# A minibinder against a DUF4488 protein, mutation by mutation

The target is a DUF4488 domain-containing protein from Bacteroidota, and the sequence used here may be just one domain of it. The binding site spans several strands and their adjoining loops, mixing hydrophobic side chains with charged and polar ones.

Target sequence: MTKLKTILILLVLMLGLQQSYSQVYKFQTTGFSVLEKDSKGKWGKWSDLANVNLIVTLDTNKNRIVVYSQEIQLYEIVNYEDKQESDSDEIYPFTCTDVDGEKFTISIITRKNQSNRKQMYINQKNTIIVYNIVNFIEKEDK

Starting minibinder, 66 residues: MSKYKISDDVLEDGLEAFEESIKSIAGKDEEEFYERFKYYESIFENVGSGKMIKKLKEIYKKYKKQ

A model of the two together, with the target as the first chain:
Amino acid sequence: MTKLKTILILLVLMLGLQQSYSQVYKFQTTGFSVLEKDSKGKWGKWSDLANVNLIVTLDTNKNRIVVYSQEIQLYEIVNYEDKQESDSDEIYPFTCTDVDGEKFTISIITRKNQSNRKQMYINQKNTIIVYNIVNFIEKEDK
Amino acid sequence: MSKYKISDDVLEDGLEAFEESIKSIAGKDEEEFYERFKYYESIFENVGSGKMIKKLKEIYKKYKKQ
Repeated sequence: MTKLKTILILLVLMLGLQQSYSQVYKFQTTGFSVLEKDSKGKWGKWSDLANVNLIVTLDTNKNRIVVYSQEIQLYEIVNYEDKQESDSDEIYPFTCTDVDGEKFTISIITRKNQSNRKQMYINQKNTIIVYNIVNFIEKEDK
Repeated sequence: MSKYKISDDVLEDGLEAFEESIKSIAGKDEEEFYERFKYYESIFENVGSGKMIKKLKEIYKKYKKQ
């Protein structure tokens, strides 16, 4: 009785694990800069680009973007917007919510005229963060 | 500080990314291998999940022997 239930539970878990592996996109940051509103509500000045080596995940099954910084940045995706494309840029916009339920946009941008380098913009009410990112590279795909 | 609770399944995605990142440098760059572990350990400690910290350490030990 209990052994059969245990075997069935293990089989279901194995099937679920296999499906999870194919649906998480990974990036690594190389640098970031921040733009913040000042005390008068006006946008200030971009911070100097700082080198930073963080992991970013895009999980399209769980509808989230995560930046694994010292304090984890969790962004819930509520809409996958249509891709925007021009001669200079390819843009994948995501409508996200924060912990207070406020909506904002995260964009993953390929700069076609800059050797296809990638950036991730996090456009919130009082703060814009830009990360320079690269695809998460396995050893053999250097 | 945000009041948003980070679930263990968010940390499990982090464990997968950590393992993939250290697998590529295990046996090649021991200083970076250690620094990546300490970085993720600090992040997971800030969340406060003892279960996930234990799993992180198990992955670190698994690749340290290679």

The structures are computed, and each effect comes from comparing predicted interfaces, so nothing here is measured.

The binder meets the site with an amino-terminal loop and two helices. Its loop lies against the target's I72, L74 and V99. Helix 1 runs from the target's K62 and R64, past Y68 and I55, to K26 and F136, while helix 2 follows the target loop from Y68 to I72. Each variant is built on, and compared with, the best design so far, called the template. Mutations always refer to the binder.

## The amino-terminal loop and helix 1

With I6->G/E16->I, the binder is predicted to bind the target as before, and the template stays. Glycine gives up the hydrophobic contact that I6 makes with the target's I72 and L74. Isoleucine cannot form the salt bridge between E16 and the target's K26, and only grazes that lysine. Neither original interaction seems essential, although a new contact between the binder's Y39 and the target's Q70 may offset some loss.

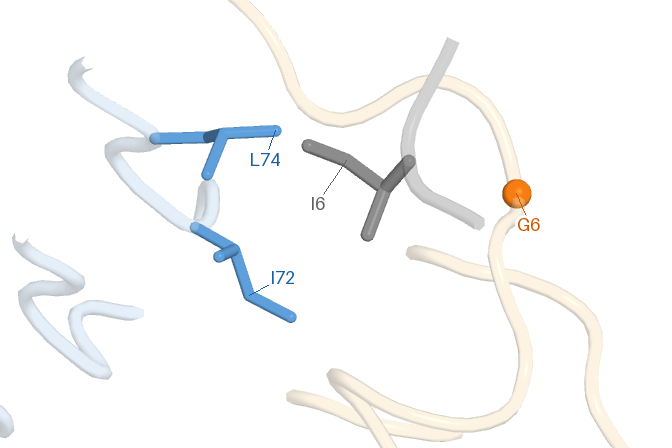
I6->G beside the target's I72 and L74, with the old side chain in gray, the new one in orange and target residues in blue. In every panel, a dashed line is a polar contact in that particular model; a bond that most other predictions lack is treated as absent in the text.

The E20->R variant looks like a worse binder than the template in the prediction, and is dropped. E20 forms a salt bridge with the target's K26 and rests against F136. Arginine keeps neither interaction and puts a positive charge beside the lysine. Turning attraction into repulsion probably outweighs a hydrogen bond gained between the binder's N46 and the target's Q70.

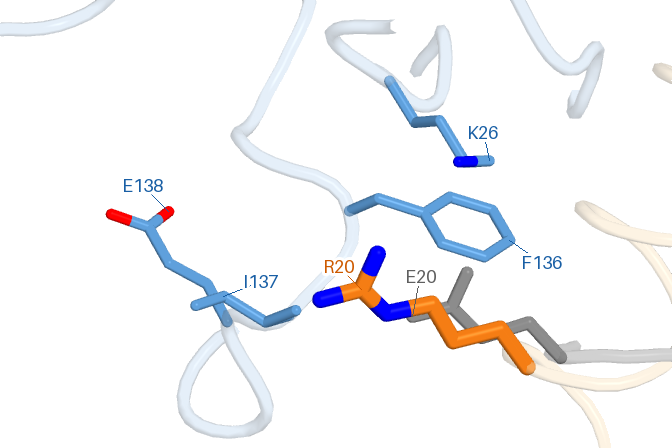
E20->R with the target's K26, F136, I137 and E138.

Predicted binding after G14->W is far worse than that of the template, which is kept. The backbone of G14 hydrogen-bonds to the target's Y68, whereas the tryptophan variant cannot be placed reliably on the target. Glycine lets a helix approach its partner very closely, and there is probably no room here for a large ring.

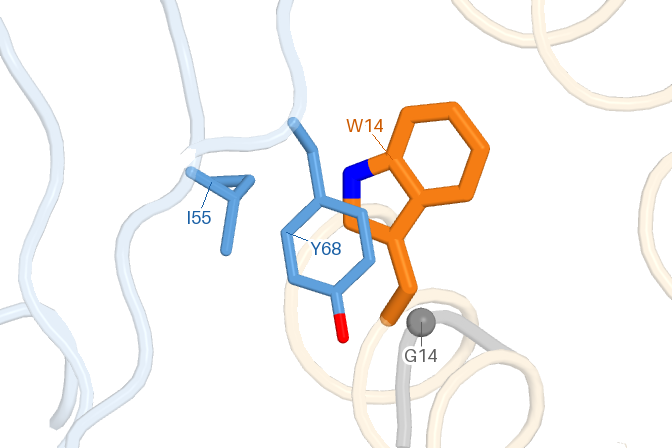
G14->W near the target's I55 and Y68.

With L11->V/D13->F/Y40->F in place, the modelled binder plausibly binds worse, so these mutations are left behind. D13 sits near the target's like-charged D59 but also forms a salt bridge with R64. Phenylalanine removes both effects and only skims this polar patch. V11 loses the faint contact of L11 with the target's I72, F40 rests on the target's I55 just as tyrosine does, and the binder's E16 loses its bridge to K26. The lost charge pairing is a reasonable suspect, but the mutations are not separated.

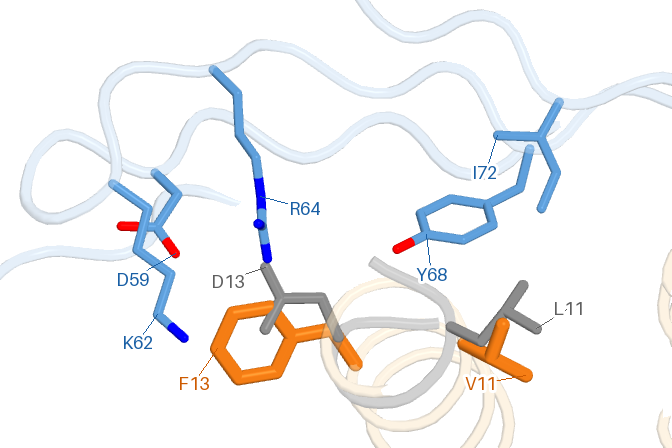
D13->F and L11->V with the target's D59, K62, R64, Y68 and I72.

Carrying Y4->L/A17->E, the binder is expected to bind less readily, and the template is unchanged. Leucine keeps the contact of Y4 with the target's V99 but not with L74. A17 lies against the target's K26 and I55, and glutamate extends this to T57 while forming a salt bridge with K26. The binder's D13 also gains a bridge to the target's K62. However, the binder's E16 loses its own bridge to K26, and Y40 leaves I55. The new interactions seem to come at the expense of existing ones.

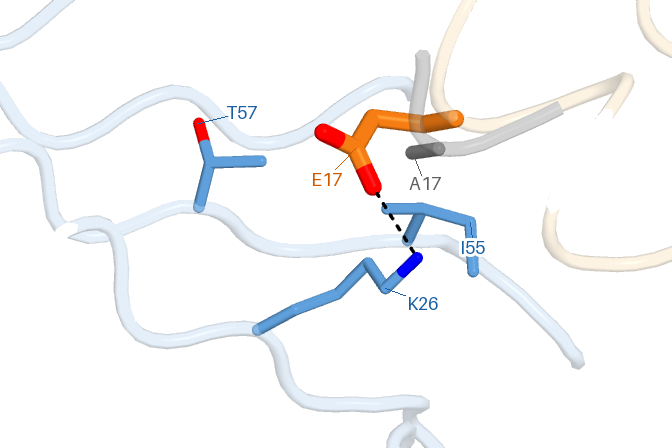
A17->E among the target's K26, I55 and T57.

The Y4->L variant, computed on its own, looks like neither a better nor a worse binder than the template, and is not adopted. Here leucine reaches both the target's L74 and V99, as tyrosine does, so an aliphatic side chain appears adequate for this hydrophobic patch. That points to A17->E as the likely cause of the previous loss.

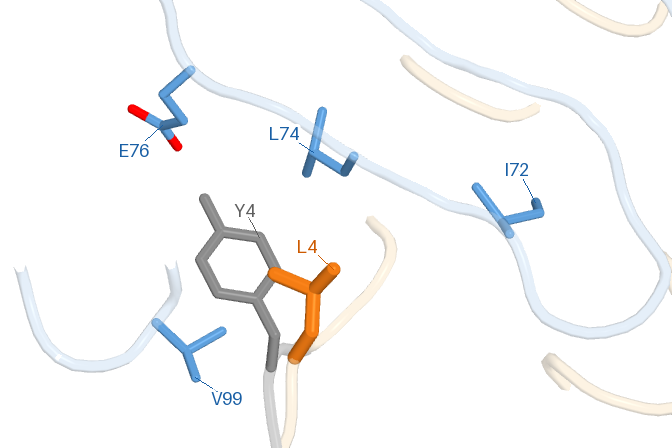
Y4->L with the target's I72, L74, E76 and V99.

After V10->K, modelled binding is far worse than that of the template, so valine stays. V10 nestles against the target's R64 and V66, and its backbone hydrogen-bonds to Y68. With lysine, the prediction settles on no dependable arrangement of the complex. A long, positive side chain is probably a poor match for a snug, partly hydrophobic spot next to an arginine.

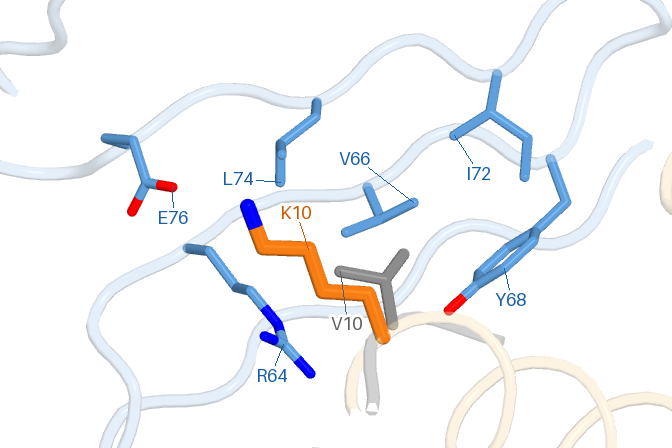
V10->K overlaid on the template's pose, with the target's R64, V66, Y68 and I72.

Once G14->E/E16->N is introduced, the binder plausibly binds far worse, going by the prediction, and the variant is discarded. In the template, G14 bonds to the target's Y68 and E16 pairs with K26, but the variant has no trustworthy placement in which to check either. An earlier variant tolerates the loss of E16, while tryptophan alone at position 14 is very damaging. Crowding at that glycine is therefore the likelier explanation.

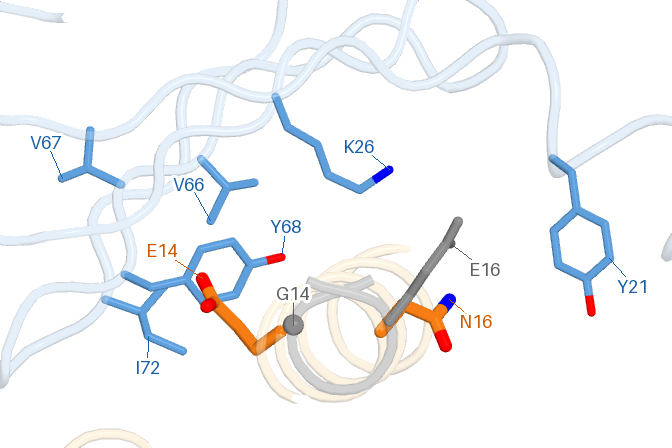
G14->E/E16->N superimposed on the template's pose, with the target's K26, V66, Y68 and I72.

## Both helices along the target's K62 to I72 stretch

With V10->F/A17->V/I43->N, the binder is predicted to bind far less readily, and the template holds. The position of the variant on the target is too uncertain to read contacts from. Phenylalanine and valine add bulk where V10 meets the target's R64 and V66 and where A17 meets K26 and I55. Asparagine replaces I43, whose hydrophobic side chain lies along the target's Y68, S69, Q70 and I72. Any of these changes could unseat the binder.

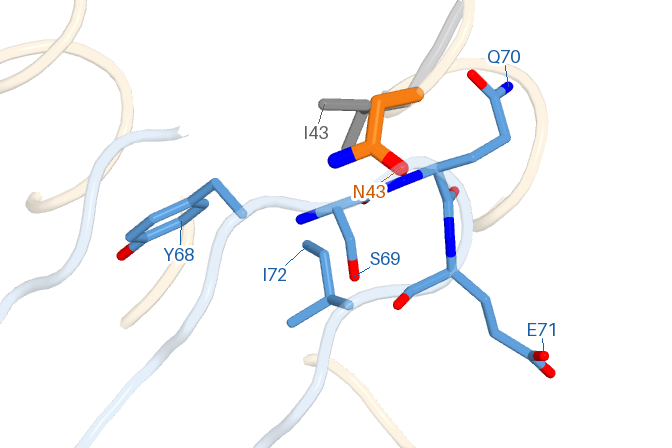
I43->N laid over the template's pose, beside the target loop from Y68 to I72.

The D9->Y/S42->F variant looks, in the prediction, like a far worse binder than the template, and is set aside. D9 forms salt bridges with the target's K62 and R64 and a backbone hydrogen bond to R64, while S42 hydrogen-bonds to the target's Q70. No convincing complex emerges with aromatic rings in place of these small polar residues. Lost charge pairing, added bulk or both could be responsible.

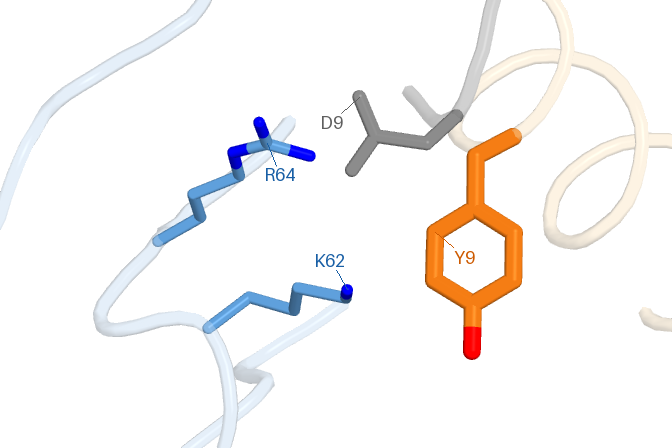
D9->Y next to the target's K62 and R64.

Computed binding after D9->Y/Y39->H is worse than that of the template, so neither mutation is kept. Y9 leans on the target's K62, but the salt bridges and backbone hydrogen bond of aspartate are gone. H39 preserves both the contact of Y39 with the target's L54 and its hydrogen bond to the Y68 backbone. This makes position 9 the more likely source of the loss. Because this complex still forms with Y9, S42->F probably contributes to the larger drop in the previous variant.

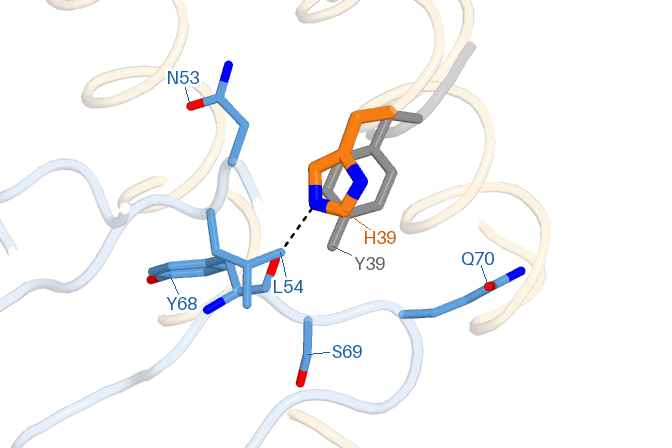
Y39->H with the target's N53, L54, Y68, S69 and Q70.

## Around the target's K26, N53 and F136

With K3->Q/E20->L/S21->Q in place, the modelled binder plausibly binds better, and this variant becomes the template. L20 gives up the salt bridge of glutamate and instead lies against the target's K26, F136 and E138. Leucine may suit the aromatic ring and the nonpolar stems of those charged side chains. Q21 keeps the contact of serine with F136, and position 3 has no consistent partner before or after. Position 20 shows the clearest change, but the gain belongs to the set.

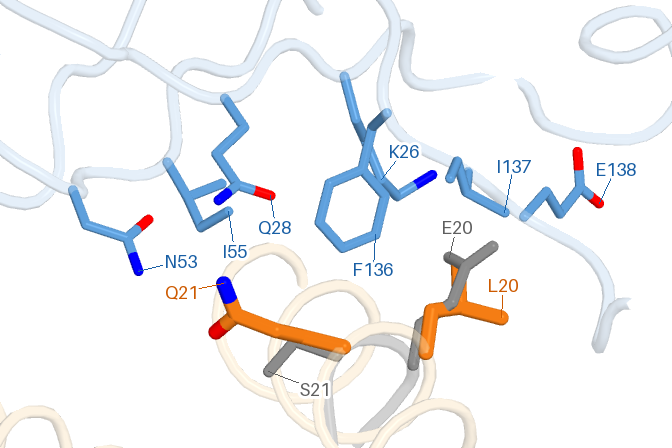
E20->L/S21->Q with the target's K26, N53, I55, F136 and E138.

Given E32->K, the binder is now expected to bind more readily, and the mutation joins the template. E32 only brushes the target's N53, lysine makes no lasting contact, and the binder's L20 loses touch with the target's E138. These contacts do not explain the gain. The charge reversal might act through longer-range electrostatics or through the binder's own fold.

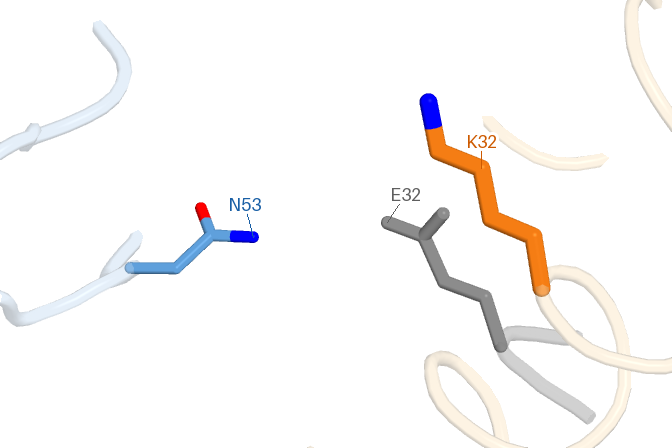
E32->K near the target's N53.

The A17->Q variant is modelled as a worse binder than the template, so alanine remains. In this template A17 touches the target's K26, and glutamine reaches I55 and T57 as well. The binder's D13 gains a salt bridge to the target's K62, and Q21 meets I55. Yet the binder's E16 comes away from K26, and D9 loses its backbone hydrogen bond to R64. As with glutamate here, a longer side chain seems to disturb how helix 1 sits, despite touching more of the target.

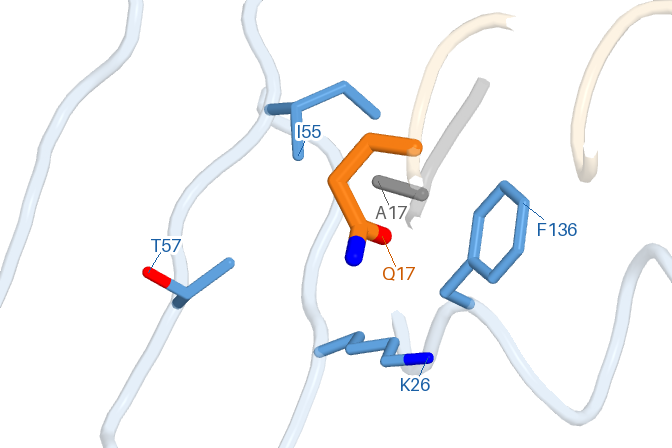
A17->Q among the target's K26, I55, T57 and F136.

## Helix 2 and the neighboring end of helix 1

Binding after Q3->H/Y39->F/V47->T is predicted to be worse than that of the template, which stands. In the current template, Q3 lies against the target's E71 and I72 and hydrogen-bonds to the I72 backbone, whereas histidine only grazes E71. Y39 hydrogen-bonds to the backbone of the target's I55 and Y68. Phenylalanine lacks the hydroxyl for this, and is left resting on L54 and S69. Position 47 stays marginal to the target's I72. The binder's R36 gains contact with the target's N53, while S42 loses a backbone hydrogen bond to Q70. The missing hydrogen bonds may explain the decline, though no single mutation can be blamed.

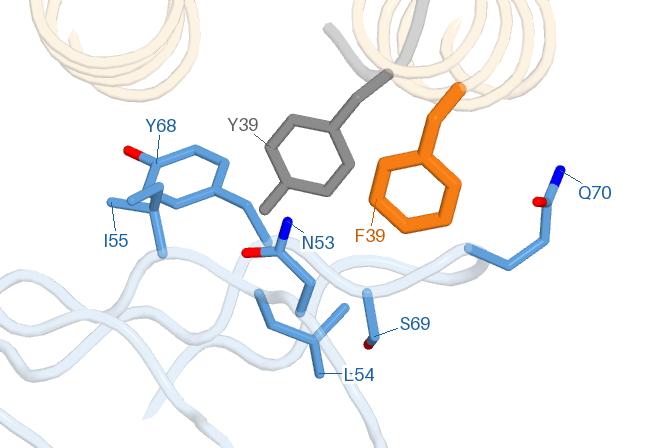
Y39->F with the target's L54, I55, Y68, S69 and Q70.

With N46->L, the computed binder plausibly binds worse, and asparagine is retained. The amide of N46 hydrogen-bonds to the backbone of the target's Q70. Leucine is similar in size and touches Q70 and E71, but cannot make that bond. On this polar loop, nonpolar contact appears to be a poor substitute.

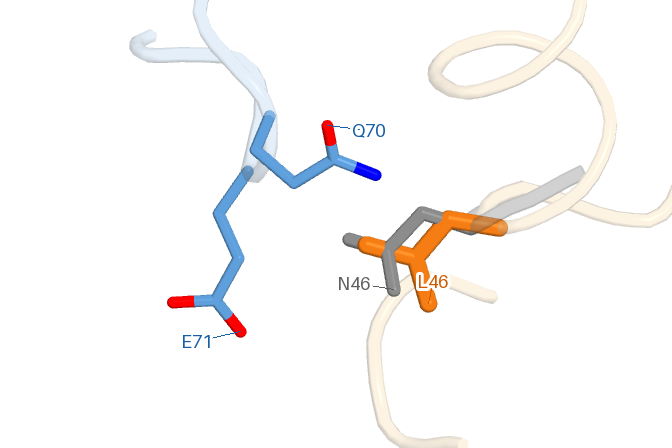
N46->L beside the target's Q70 and E71.

Bearing L20->W, the binder is predicted to bind less readily, so the template keeps leucine. L20 spans the target's K26 and F136, while tryptophan trades K26 for I137. The binder's R36 gains contact with the target's N53, but Y39 loses I55. The larger ring may fit less well between K26 and F136, suggesting that shape matters as well as hydrophobicity.

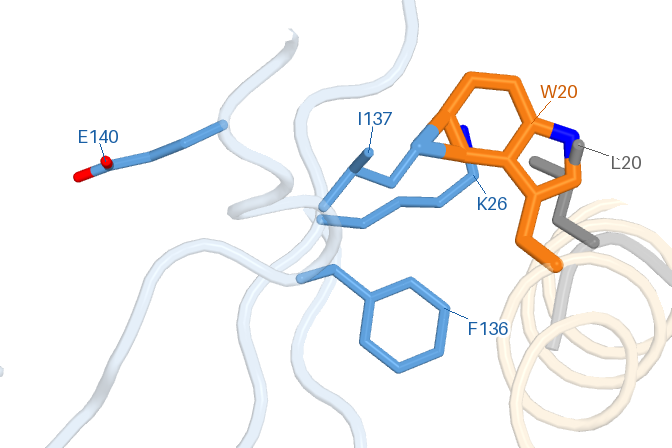
L20->W with the target's K26, F136, I137 and E140.

The Q21->A/R36->Q variant looks like a far worse binder than the template when modelled, and is not taken forward. Alanine still touches the target's F136, but Q36 loses the hydrogen bond that R36 makes to the target's N53 backbone. The binder's Y39 shifts from the target's I55 toward the Q70 backbone, and S42 loses its backbone bond to Q70. New contacts from the binder's Y4 to the target's T97, and from A17 to I55, evidently do not compensate. R36 may help hold helix 2 in position, although its mutation is never tested alone.

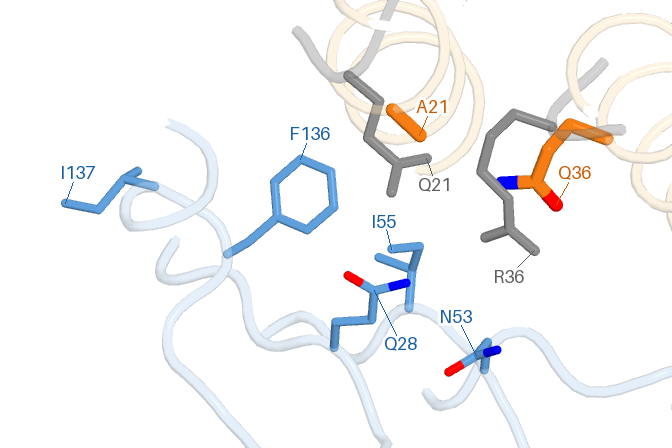
Q21->A/R36->Q with the target's Q28, N53, I55, F136 and I137.

Predicted binding after S24->Q/Y39->H is better than that of the template, and both mutations are adopted. Q24 lightly reaches the target's F136 and I137, where serine has no regular partner. H39 gives up the contacts of tyrosine with the target's L54 and I55 and rests on S69, but keeps the hydrogen bond to the Y68 backbone. The binder's A17 and Q21 now meet I55, and Q21 hydrogen-bonds to the target's N53. Meanwhile, the binder's E16 and A17 lose contact with K26, and D9 loses its backbone bond to R64. A smaller ring may let helix 1 settle toward I55, but the two mutations share the credit.

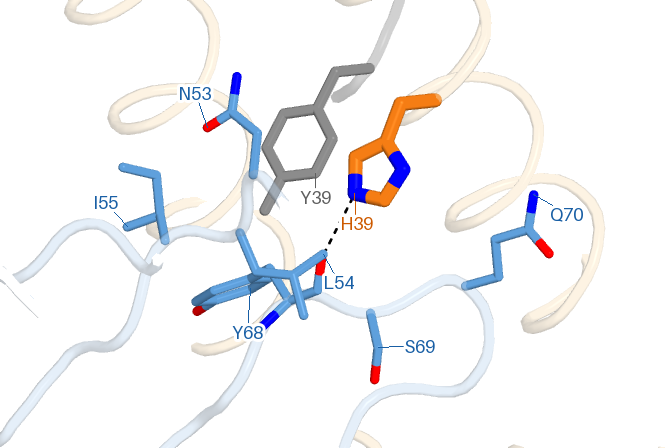
Y39->H with the target's N53, L54, I55, Y68, S69 and Q70.

## The interface as a whole

That variant is the best design overall, carrying K3->Q/E20->L/S21->Q/S24->Q/E32->K/Y39->H. It is predicted to bind far better than the starting design, with a confidently modelled interface.

Final sequence: MSQYKISDDVLEDGLEAFELQIKQIAGKDEEKFYERFKHYESIFENVGSGKMIKKLKEIYKKYKKQ

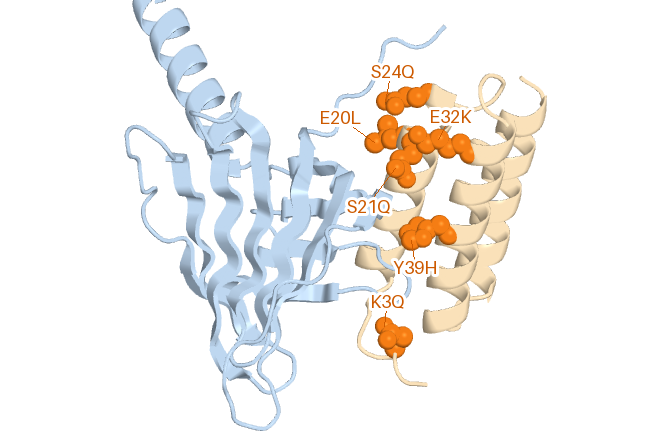
The final complex, with the target in pale blue, the binder in pale orange and side chains that differ from the start as orange spheres.

Along the binder's helix 1, the predictions favor acidic residues at 9 and 13 facing the target's basic K62 and R64 patch, a compact hydrophobic valine at 10, glycine at 14 and alanine at 17. Farther along, they favor leucine at 20 against the target's K26 and F136, together with glutamine at 21 reaching N53, I55 and F136.

On helix 2, the favored designs use R36, H39 and N46 as hydrogen-bond donors to the target backbone at N53, Y68 and Q70. They keep a small S42 and a hydrophobic I43 against the target's Y68 to I72 loop, and prefer lysine to glutamate at 32 for reasons the contacts leave open. Binder positions 4, 6 and 16 appear more forgiving.

The predictions argue against adding a side chain at binder position 14, lysine at 10, longer polar residues at 17, arginine or tryptophan at 20, and leucine at 46. Overall, they favor a close-fitting helix 1 and a helix 2 that hydrogen-bonds to the target's backbone, over larger side chains that simply touch more of the surface.